Student: The target here is the TIR domain of CHL1, a disease resistance protein from Arabidopsis thaliana; TIR domains are signalling modules in plant immune receptors. The binder is an 86-residue miniprotein. These are the two starting chains.
Target: REVDVFLSFCCQTSHGYFQNILIRNGIRTFLSYRCLEKRFGPIGQRTLKALEESRVAVVMTSTTKPCSVGFLEELLVILEFQEKGSLMVIPIFLTDLSFNVEEICRQHPEKAPSWRTALTKLTNLAAEYPLSQNLAGMDQSDLLNQIARDISLVV
Starting binder: GRVTAIISVIRRGGEPIANILIYDADDDDPDPRSREDRAIAIVYLEEDDPFDDEMREALIEFALSTARLAFGASPEDVEVRVLPPQ

A model of the two together, with the target as the first chain:
């Protein structure tokens, strides 16, 4: 079925709260367990279908925990859809414009260049949306509610 | 107030999901599914995702994080119930 917002989170903080805000606003969402998963694995068919149906993908990052393989692999696919022009990507940096990826990149040297390129693209996208970096220092709840309101205008 | 979080691994329209329902347990409403002051989260699973201890832990942490932001509840004030698979 049609999905409005695809959710991709590199850590577990705030995932359910943001999804709940979207659901309460009548926004159809998709969140895959695989983006919470630390094991390496291919992107599932249901996840690909959800990306094809989505108008917006929200990619939420934090430095408090390492990025998972599942998140990084999902990000590669998300950015492919963004490059095609079919998907608007809204990054949310909960802490700062950095990523906790050094260990995982060291463990996967063949994937590390692709992942680092994708993370750089995500950082560049943050410059296009004022709330992505929370430079005003909004309370996290207020920040997430405002982002959800902005999303409601475009879905 | 005391908060309850119910985690159910179910099928919805043939698709496996983890459904997470969070509500204030002090409410006298006998049907928590009908309450307007609840929080709902839905996590999609792939067909081959095992319901193991790692997934259980991840879903519990997800529910606790949701309850903290939605209800202001500390982890010790949240009763988490993981229902048997259906």
């Amino acid at each position: 079925r049609e999905v409005d917002v695809f959710l991709s989170f590199c850590c577990q903080t705030s995932h359910g709260y943001f999804q709940n805000i979207l659901i309460r606003n009548g926004i159809r969402t998709f969140l895959s367990y695989r983006c919470l998963e630390k094991r390496f694995g291919p992107i599932g068919q249901r996840t690909l279908k959800a990306l094809e149906e989505s108008r917006v993908a929200v990619v939420m990052t934090s430095t408090t925990k390492p990025c998972s393989v599942g998140f990084l692999e999902e990000l590669l696919v998300i950015l492919e859809f963004q490059e095609k022009g079919s998907l608007m990507v809204i990054p949310i940096f909960l802490t700062d414009l950095s990523f906790n990826v050094e260990e995982i990149c060291r463990q996967h040297p063949e994937k590390a260049p692709s992942w680092r390129t994708a993370l750089t693209k995500l950082t560049n996208l943050a410059a296009e949306y004022p709330l992505s970096q929370n430079l005003a220092g909004m309370d996290q709840s207020d920040l997430l509610n405002q982002i959800a309101r902005d999303i409601s205008l475009v879905v | 107030g005391r908060v309850t979080a119910i985690i159910s691994v179910i099928r919805r329209g043939g698709e496996p999901i983890a459904n997470i329902l969070i509500y204030d347990a002090d409410d006298d409403d006998p049907d928590p599914r009908s309450r307007e002051d609840r929080a709902i989260a839905i996590v999609y699973l792939e067909e081959d995702d095992p319901f193991d201890d790692e997934m259980r832990e991840a879903l519990i942490e997800f529910a606790l994080s949701t309850a903290r932001l939605a209800f202001g509840a500390s982890p010790e004030d949240v009763e988490v119930r993981v229902l048997p698979p259906q």
What does the site on the target look like?

Tutor: It is mixed. Target Gly16, Tyr17, Gln19, Asn20, Ile23 and Arg24 line one helix, with Ser14 and His15 just before it. Next to them run target Phe30, Leu31, Tyr33, Arg34 and Leu36, and a further stretch holds target Gly44 to Thr47. So there are greasy and aromatic patches, polar groups, and several positive charges. The starting binder meets them with its third strand, its first helix and an acidic loop between the two. Both the structures and the effects on binding discussed here are computed predictions, not measurements.

Student: Start with p.Ile42Tyr on strand 3, together with p.Met55Gln, p.Arg68Ser and p.Ala70Tyr on helix 1. How does that variant do?

Tutor: It is a much poorer predicted binder than the start, so nothing carries forward. In the start, Ile42 makes a backbone hydrogen bond to target Gln19, Met55 lies against target Tyr33, Ala70 against target Tyr17, and Arg68 has only marginal contact with target Thr13. The model cannot place the variant reliably, so its new contacts can't be read. One plausible factor is bulk: two tyrosines replace smaller side chains at the interface.

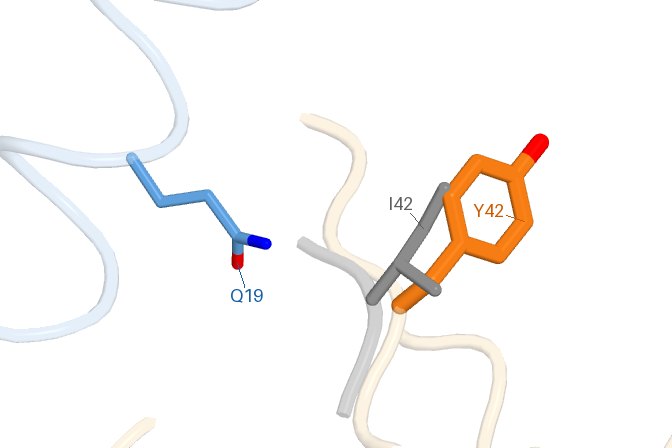
Close-up of p.Ile42Tyr near target Gln19, with the old side chain gray, the new one orange and the target blue, the variant laid onto the earlier design's pose. Only one of the repeated predictions is pictured each time, with dashes for its possible hydrogen bonds; the description keeps to bonds found in a majority of the models.

Student: What about p.Val43Lys on strand 3 with p.Asp49Glu in the acidic loop?

Tutor: Predicted affinity falls sharply, and the start remains the best design so far. Val43 normally rests on target Tyr33, while Asp49 forms a salt bridge with target Arg34. Again there is no dependable placement to compare. Lysine probably suits the first spot badly, since it puts a charge where an apolar side chain met an aromatic ring; the share due to Glu49 is unknown.

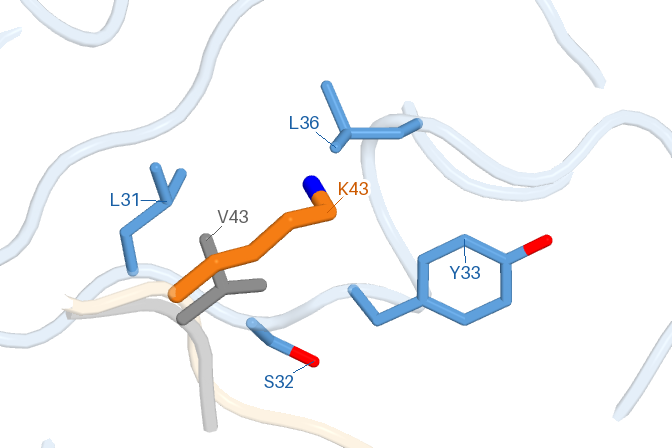
Close-up of p.Val43Lys with target Leu31, Ser32, Tyr33 and Leu36, the variant laid onto the earlier design's pose.

Student: Next, two neighbours on strand 3: p.Ile40Val and p.Ala41Asn.

Tutor: This variant is a better predicted binder, and both changes carry forward. Val40 keeps the backbone hydrogen bond to target Asn20 that Ile40 made. Ala41 only grazes target Gln19, whereas the Asn41 side chain hydrogen-bonds to Gln19 and to the backbone of target Gly16, and also touches Gly16. Elsewhere, Ile42 now meets target Ile23, and Glu61 gains contact with target Gln12 and a salt bridge with target Lys65. The likely reason is that a polar amide suits this polar stretch, though the two changes are not tested apart.

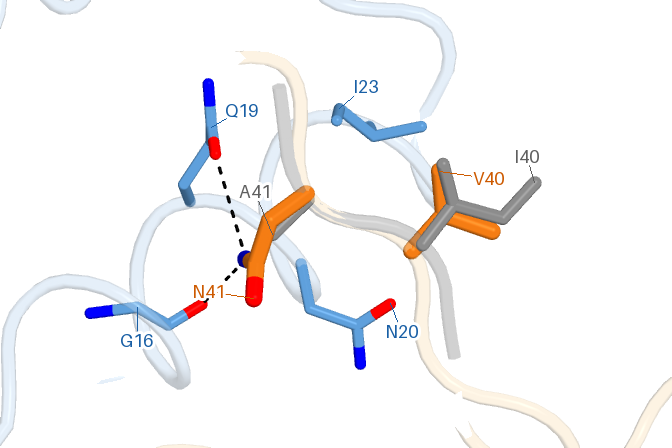
Close-up of p.Ala41Asn and p.Ile40Val with target Gly16, Gln19, Asn20 and Ile23.

Student: And p.Asn41Ile, paired with p.Ala73Val in a loop?

Tutor: Predicted binding is reduced, so Asn41 stays. Ile41 still touches target Gly16 but loses the side-chain hydrogen bonds to Gly16's backbone and to target Gln19. Contacts from Ile42 to target Ile23 and from Phe62 to target His15 go too. Residue 73 has no steady target contact in either version, so the loss probably comes mainly from position 41, where isoleucine cannot replace the amide's hydrogen bonds.

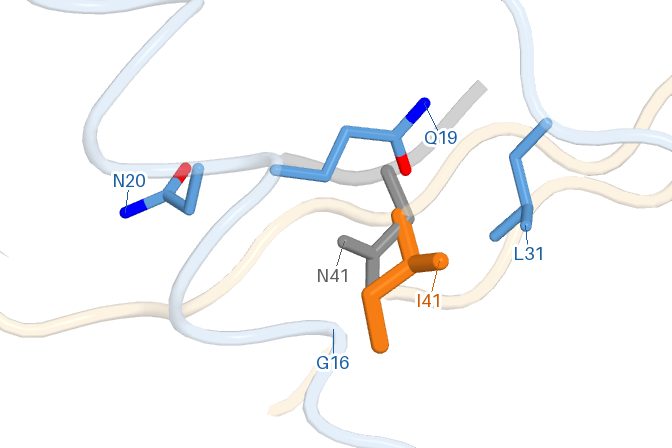
Close-up of p.Asn41Ile with target Gly16, Gln19, Asn20 and Leu31.

Student: Now the acids: p.Glu46Lys in the loop and p.Glu54Asp on helix 1.

Tutor: The modelled interaction gets far weaker, and both glutamates are kept. In the best design so far, Glu46 touches target Arg34 and Gly44, and its side chain hydrogen-bonds to target Thr47 and to the backbone of target Arg46 and Thr47. Glu54 holds a salt bridge with target Arg39. The variant has no trustworthy placement. A likely problem is charge: Lys46 would bring a positive group close to target arginines.

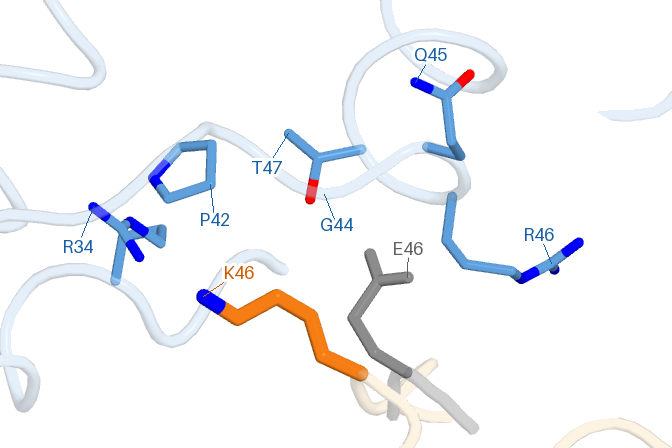
Close-up of p.Glu46Lys with target Arg34, Pro42, Gly44, Gln45, Arg46 and Thr47.

Student: Then p.Asn41His and p.Ile42Trp on strand 3, p.Pro50Glu in the loop and p.Glu54Asp on the helix, all together?

Tutor: That one is a poorer predicted binder, and none of the four is kept. His41 retains contact with target Gly16 and the hydrogen bond to target Gln19, but not the one to Gly16's backbone. Trp42 keeps its backbone hydrogen bond to Gln19 yet no longer meets target Ile23. Pro50 was marginal, and Glu50 finds nothing steady. Asp54 loses the salt bridge with target Arg39, perhaps because its side chain is shorter. The model doesn't say which change costs most.

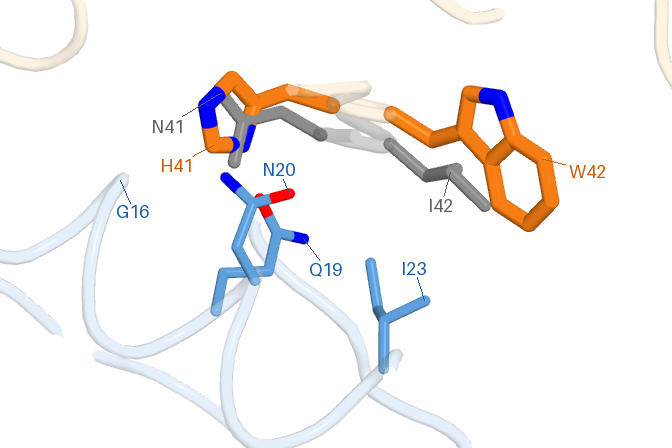
Close-up of p.Asn41His and p.Ile42Trp with target Gly16, Gln19, Asn20 and Ile23.

Student: Consider p.Arg38Glu, p.Leu45Tyr and p.Asp49Gln in the loops, plus p.Phe62His on helix 1.

Tutor: There is a large predicted loss, so the best design so far is unchanged. Glu38 keeps the backbone hydrogen bond to target Arg24. Tyr45 gives up Leu45's contact with target Tyr33 for a backbone hydrogen bond to target Arg46. Gln49 loses the salt bridge with target Arg34, though its side chain hydrogen-bonds to Tyr33's backbone. Phe62 covers target His15, Gly16 and Leu31; His62 touches only Gly16 and hydrogen-bonds to Tyr33. Nearby, Asn41 loses its hydrogen bond to target Gln19. Losing apolar cover at 62 may contribute, but the four changes can't be separated.

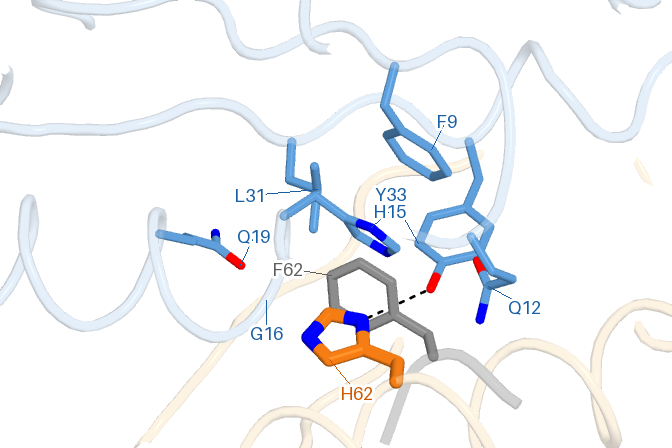
Close-up of p.Phe62His with target Phe9, Gln12, His15, Gly16, Gln19, Leu31 and Tyr33.

Student: How about p.Ile42Lys on strand 3 with p.Met55Leu on the helix?

Tutor: It is a far poorer predicted binder, and Ile42 and Met55 remain. Lys42 keeps the backbone hydrogen bond to target Gln19 but loses contact with target Ile23, plausibly because a charged side chain suits an apolar neighbour poorly. Leu55 still rests on target Tyr33, without Met55's backbone hydrogen bond to it. The acidic loop suffers as well: Asp48 loses its salt bridge with target Arg34, and Glu46 its contact there.

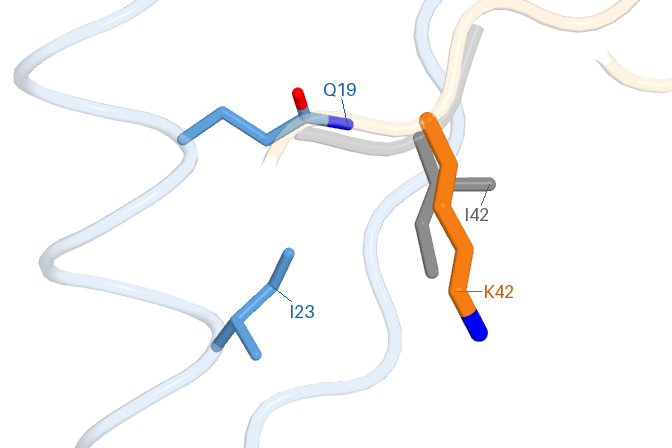
Close-up of p.Ile42Lys with target Gln19 and Ile23.

Student: Next: p.Glu15Trp on strand 2, p.Glu36Asp and p.Asp48Lys in loops, and p.Leu69Ala on helix 1.

Tutor: Predicted affinity drops a long way, and all four are dropped. Trp15 still lies against target Arg46 but cannot form Glu15's salt bridge. Asp36 loses the backbone hydrogen bond to target Arg24, and Lys48 the salt bridge Asp48 made with target Arg34. Ala69 keeps target Tyr17 but not Ser14. New contacts, from Phe62 to target Phe9 and from Ser65 to the backbone of target Thr13, don't compensate. Removing two negative charges that face arginines is a likely part of it.

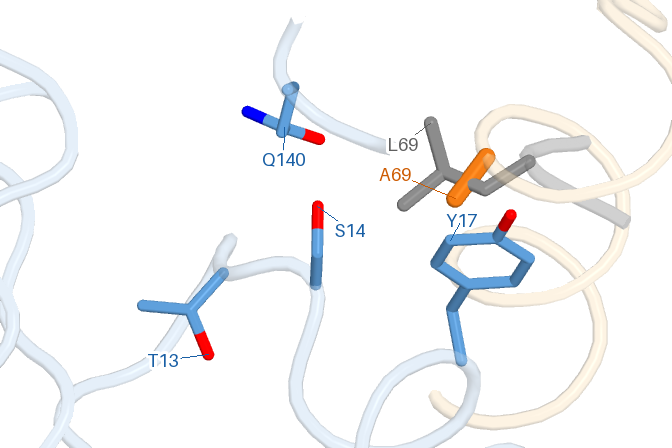
Close-up of p.Leu69Ala with target Thr13, Ser14, Tyr17 and Gln140.

Student: And p.Ile42His, p.Asp48Gln, p.Glu54Gln and p.Ala58Phe?

Tutor: Predicted binding is reduced, so these are not carried on. Some contacts grow: Phe58, on helix 1, now covers target Gln12, Leu31, Tyr33 and Leu36, where Ala58 hardly reached. His42 keeps both of Ile42's contacts. But Gln48 and Gln54 lose the salt bridges with target Arg34 and Arg39, although Gln54 hydrogen-bonds to the backbone of target Leu36. Tyr44 also loses its backbone pairing with target Leu31 and Tyr33. Neutral side chains can't replace salt bridges, which may outweigh the added apolar contact.

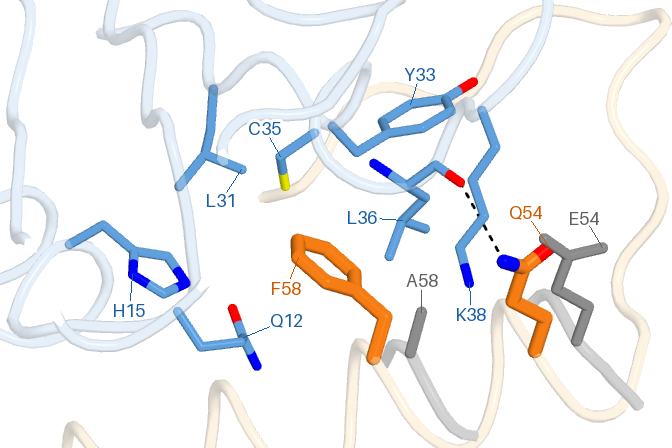
Close-up of p.Ala58Phe and p.Glu54Gln with target Gln12, His15, Leu31, Tyr33, Cys35, Leu36 and Lys38.

Student: What happens with p.Tyr44Val on strand 3 and p.Asp49Leu in the loop?

Tutor: The modelled interaction becomes much weaker, and both original residues stay. Tyr44 rests on target Phe30 while its backbone pairs with target Leu31 and Tyr33; Asp49 touches Tyr33 and forms a salt bridge with target Arg34. The variant's placement is too uncertain to show what replaces these. Valine has no aromatic ring to offer Phe30, and leucine no charge for Arg34, so either could matter.

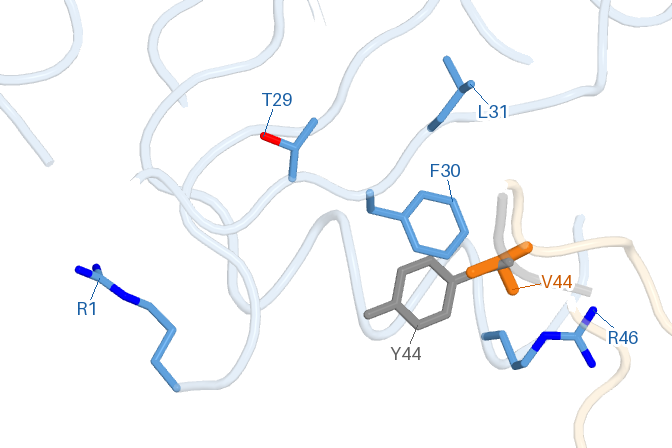
Close-up of p.Tyr44Val with target Arg1, Thr29, Phe30, Leu31 and Arg46.

Student: Try p.Arg38Leu, p.Glu46Asp, p.Glu54Gly and p.Phe62Met.

Tutor: This is another much poorer predicted binder, and the best design so far stands. At stake are Arg38's backbone hydrogen bond to target Arg24, Glu46's network around target Arg46 and Thr47, Glu54's salt bridge with target Arg39, and Phe62's cover over target His15, Gly16 and Leu31. With no reliable placement, the contacts can't apportion blame. Gly54 certainly has no side chain to pair with Arg39, which may be one factor.

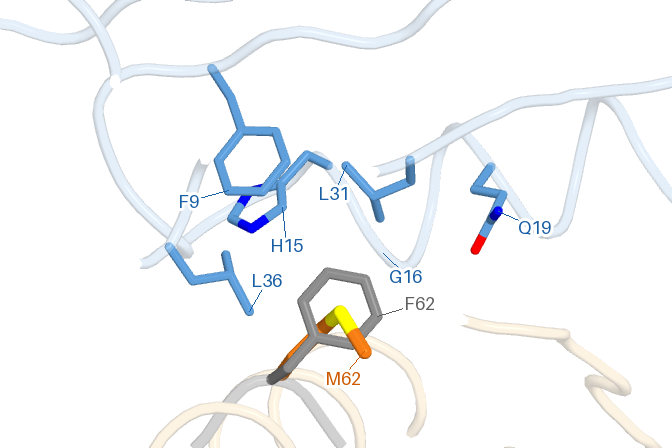
Close-up of p.Phe62Met with target Phe9, His15, Gly16, Gln19, Leu31 and Leu36, the variant laid onto the earlier design's pose.

Student: Now p.Asn19Asp on strand 2, p.Arg38Asn in a loop, p.Ala39Val on strand 3 and p.Leu69Glu on helix 1.

Tutor: The prediction improves, and all four changes carry forward alongside Val40 and Asn41. The contacts barely explain it. Residue 19 has no steady target contact before or after. Asn38 keeps the backbone hydrogen bond to target Arg24, Val39 still touches target Asn20, and Glu69 still lies against target Ser14 and Tyr17. Arg33 gains a backbone hydrogen bond to Arg24, while Ile42 loses target Ile23. No single change can claim the gain.

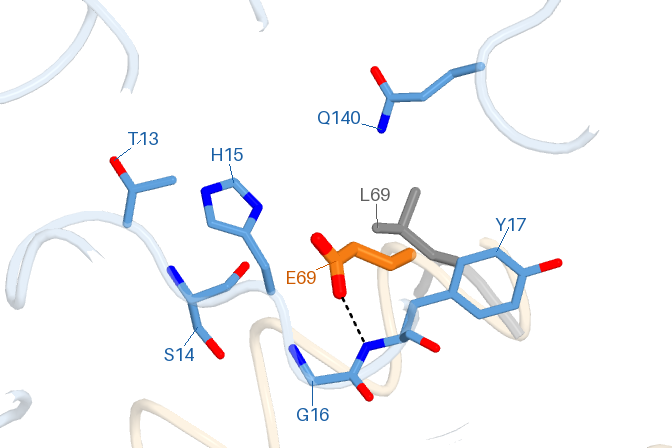
Close-up of p.Leu69Glu with target Thr13, Ser14, His15, Gly16, Tyr17 and Gln140.

Student: From there, p.Asn38Thr, p.Asp49Glu, p.Glu69Leu and p.Glu76Asp?

Tutor: Predicted affinity falls, so Asn38, Asp49, Glu69 and Glu76 are retained. Thr38 loses the backbone hydrogen bond to target Arg24, and so does Arg33. Glu49 still touches target Tyr33 but loses the salt bridge with target Arg34 and sits near target Glu37, so repulsion between like charges may hurt. Leu69 makes the same contacts as Glu69, and residue 76 makes none that last. Glu46 also loses part of its hold on target Gln45 and Arg46.

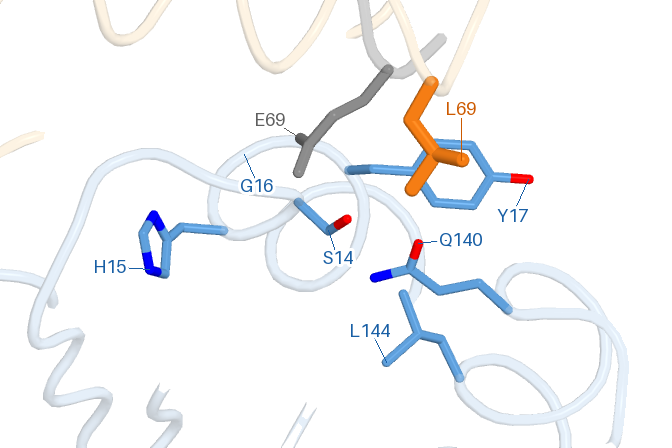
Close-up of p.Glu69Leu with target Ser14, His15, Gly16, Tyr17, Gln140 and Leu144.

Student: What of p.Glu15Asp, p.Ile42Tyr, p.Val43Met and p.Asp48Gln?

Tutor: A large predicted loss, and none is adopted. The binder shifts on the target, so the effects are entangled. Asp15 keeps its salt bridge with target Arg46, Tyr42 its backbone hydrogen bond to target Gln19, and Met43 touches more than Val43 did: target Phe9, Leu31, Tyr33 and Leu36. But Gln48, being uncharged, loses the salt bridge with target Arg34, and the backbone hydrogen bonds from residues 33, 35 and 38 to target Arg24 all disappear. Those losses plausibly outweigh Met43's extra contact.

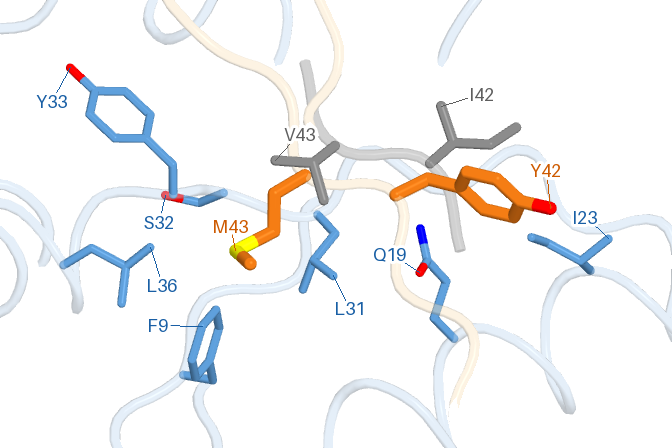
Close-up of p.Val43Met and p.Ile42Tyr with target Phe9, Gln19, Ile23, Leu31, Ser32, Tyr33 and Leu36.

Student: And p.Ile17Val, p.Arg35Leu, p.Asp49Glu and p.Phe62Asp?

Tutor: It is a far poorer predicted binder; the best design so far keeps its place. Phe62 covers target Gly16, Leu31 and Leu36, and Asp62 swaps all that for a hydrogen bond to target His15. A small charged side chain probably suits this apolar patch badly. Leu35 touches target Arg24 but loses the backbone hydrogen bond, Glu49 again lacks the salt bridge with target Arg34, and Asn41 loses both hydrogen bonds. Residue 17 has no steady target contact either way.

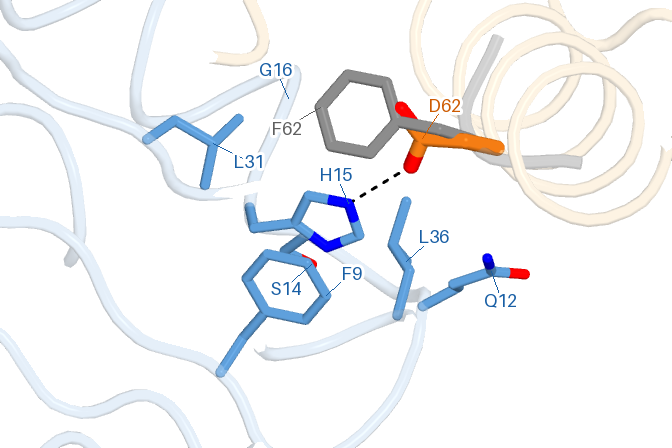
Close-up of p.Phe62Asp with target Phe9, Gln12, Ser14, His15, Gly16, Leu31 and Leu36.

Student: Then p.Arg33Gln, p.Val43Ile, p.Glu46Val and p.Met55Leu.

Tutor: Predicted binding is greatly reduced, and all four are rejected. Val46 only brushes target Tyr33 and Arg34, where Glu46 hydrogen-bonds across target Gln45, Arg46 and Thr47; an apolar side chain can't supply those bonds, a likely part of the loss. Gln33 loses the backbone hydrogen bond to target Arg24, as does Arg35, and Asp48 and Asp49 lose their salt bridges with target Arg34. Ile43 and Leu55 still rest on Tyr33, so contact there isn't enough.

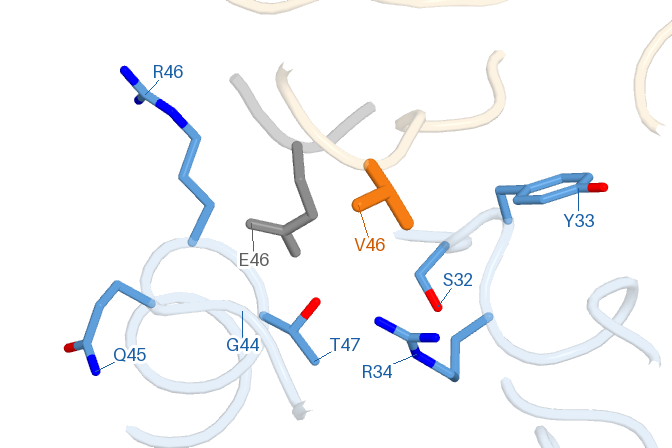
Close-up of p.Glu46Val with target Ser32, Tyr33, Arg34, Gly44, Gln45, Arg46 and Thr47.

Student: Which design comes out on top overall?

Tutor: The one with p.Asn19Asp, p.Arg38Asn, p.Ala39Val, p.Ile40Val, p.Ala41Asn and p.Leu69Glu. It is a much better predicted binder than the start, and its interface is modelled with confidence.
Best design overall: GRVTAIISVIRRGGEPIADILIYDADDDDPDPRSREDNVVNIVYLEEDDPFDDEMREALIEFALSTAREAFGASPEDVEVRVLPPQ

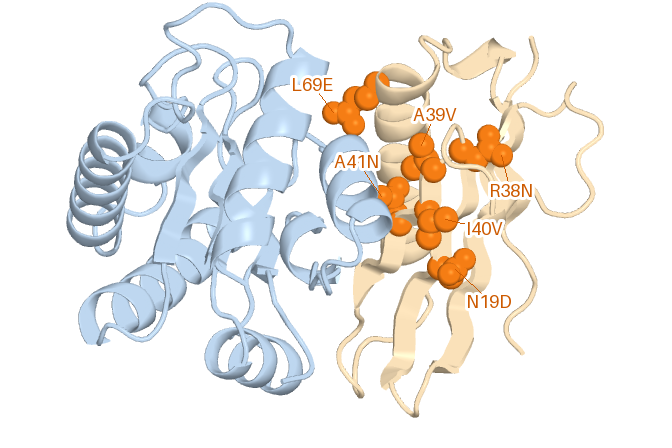
The whole complex, target pale blue and binder pale orange, with side chains that differ from the start as orange spheres.

Student: So what does this target want from a binder?

Tutor: The predictions favor acids opposite its arginines: Glu46 around target Arg34 to Thr47, Asp48 and Asp49 for Arg34, Glu54 for Arg39, and Glu15 for Arg46. Length seems to matter as well as charge, since Glu49 loses its salt bridge wherever its contacts can be read. Lysine or an apolar residue at 46 looks best avoided, as does lysine or glutamine at 48.

They also favor apolar side chains over target Tyr33, namely Val43, Leu45 and Met55, with aromatic Tyr44 on target Phe30 and Phe62 over target Gly16, Leu31 and Leu36. Histidine and aspartate at 62 lose much of that cover. At 41, asparagine looks best, because its amide reaches both target Gln19 and Gly16's backbone; isoleucine and histidine each lose something. At 42, keep isoleucine: every replacement appears in a poorer variant, though always with other changes.

Position 69 is more forgiving, since leucine and glutamate make the same contacts. Finally, protect the backbone hydrogen bonds from residues 33, 35 and 38 to target Arg24, and from strand 3 to target Asn20, Gln19, Leu31 and Tyr33. Extra contact elsewhere doesn't make up for losing them in these predictions. Most changes were tried in groups, so treat each position's lesson as a strong hint, not as proof.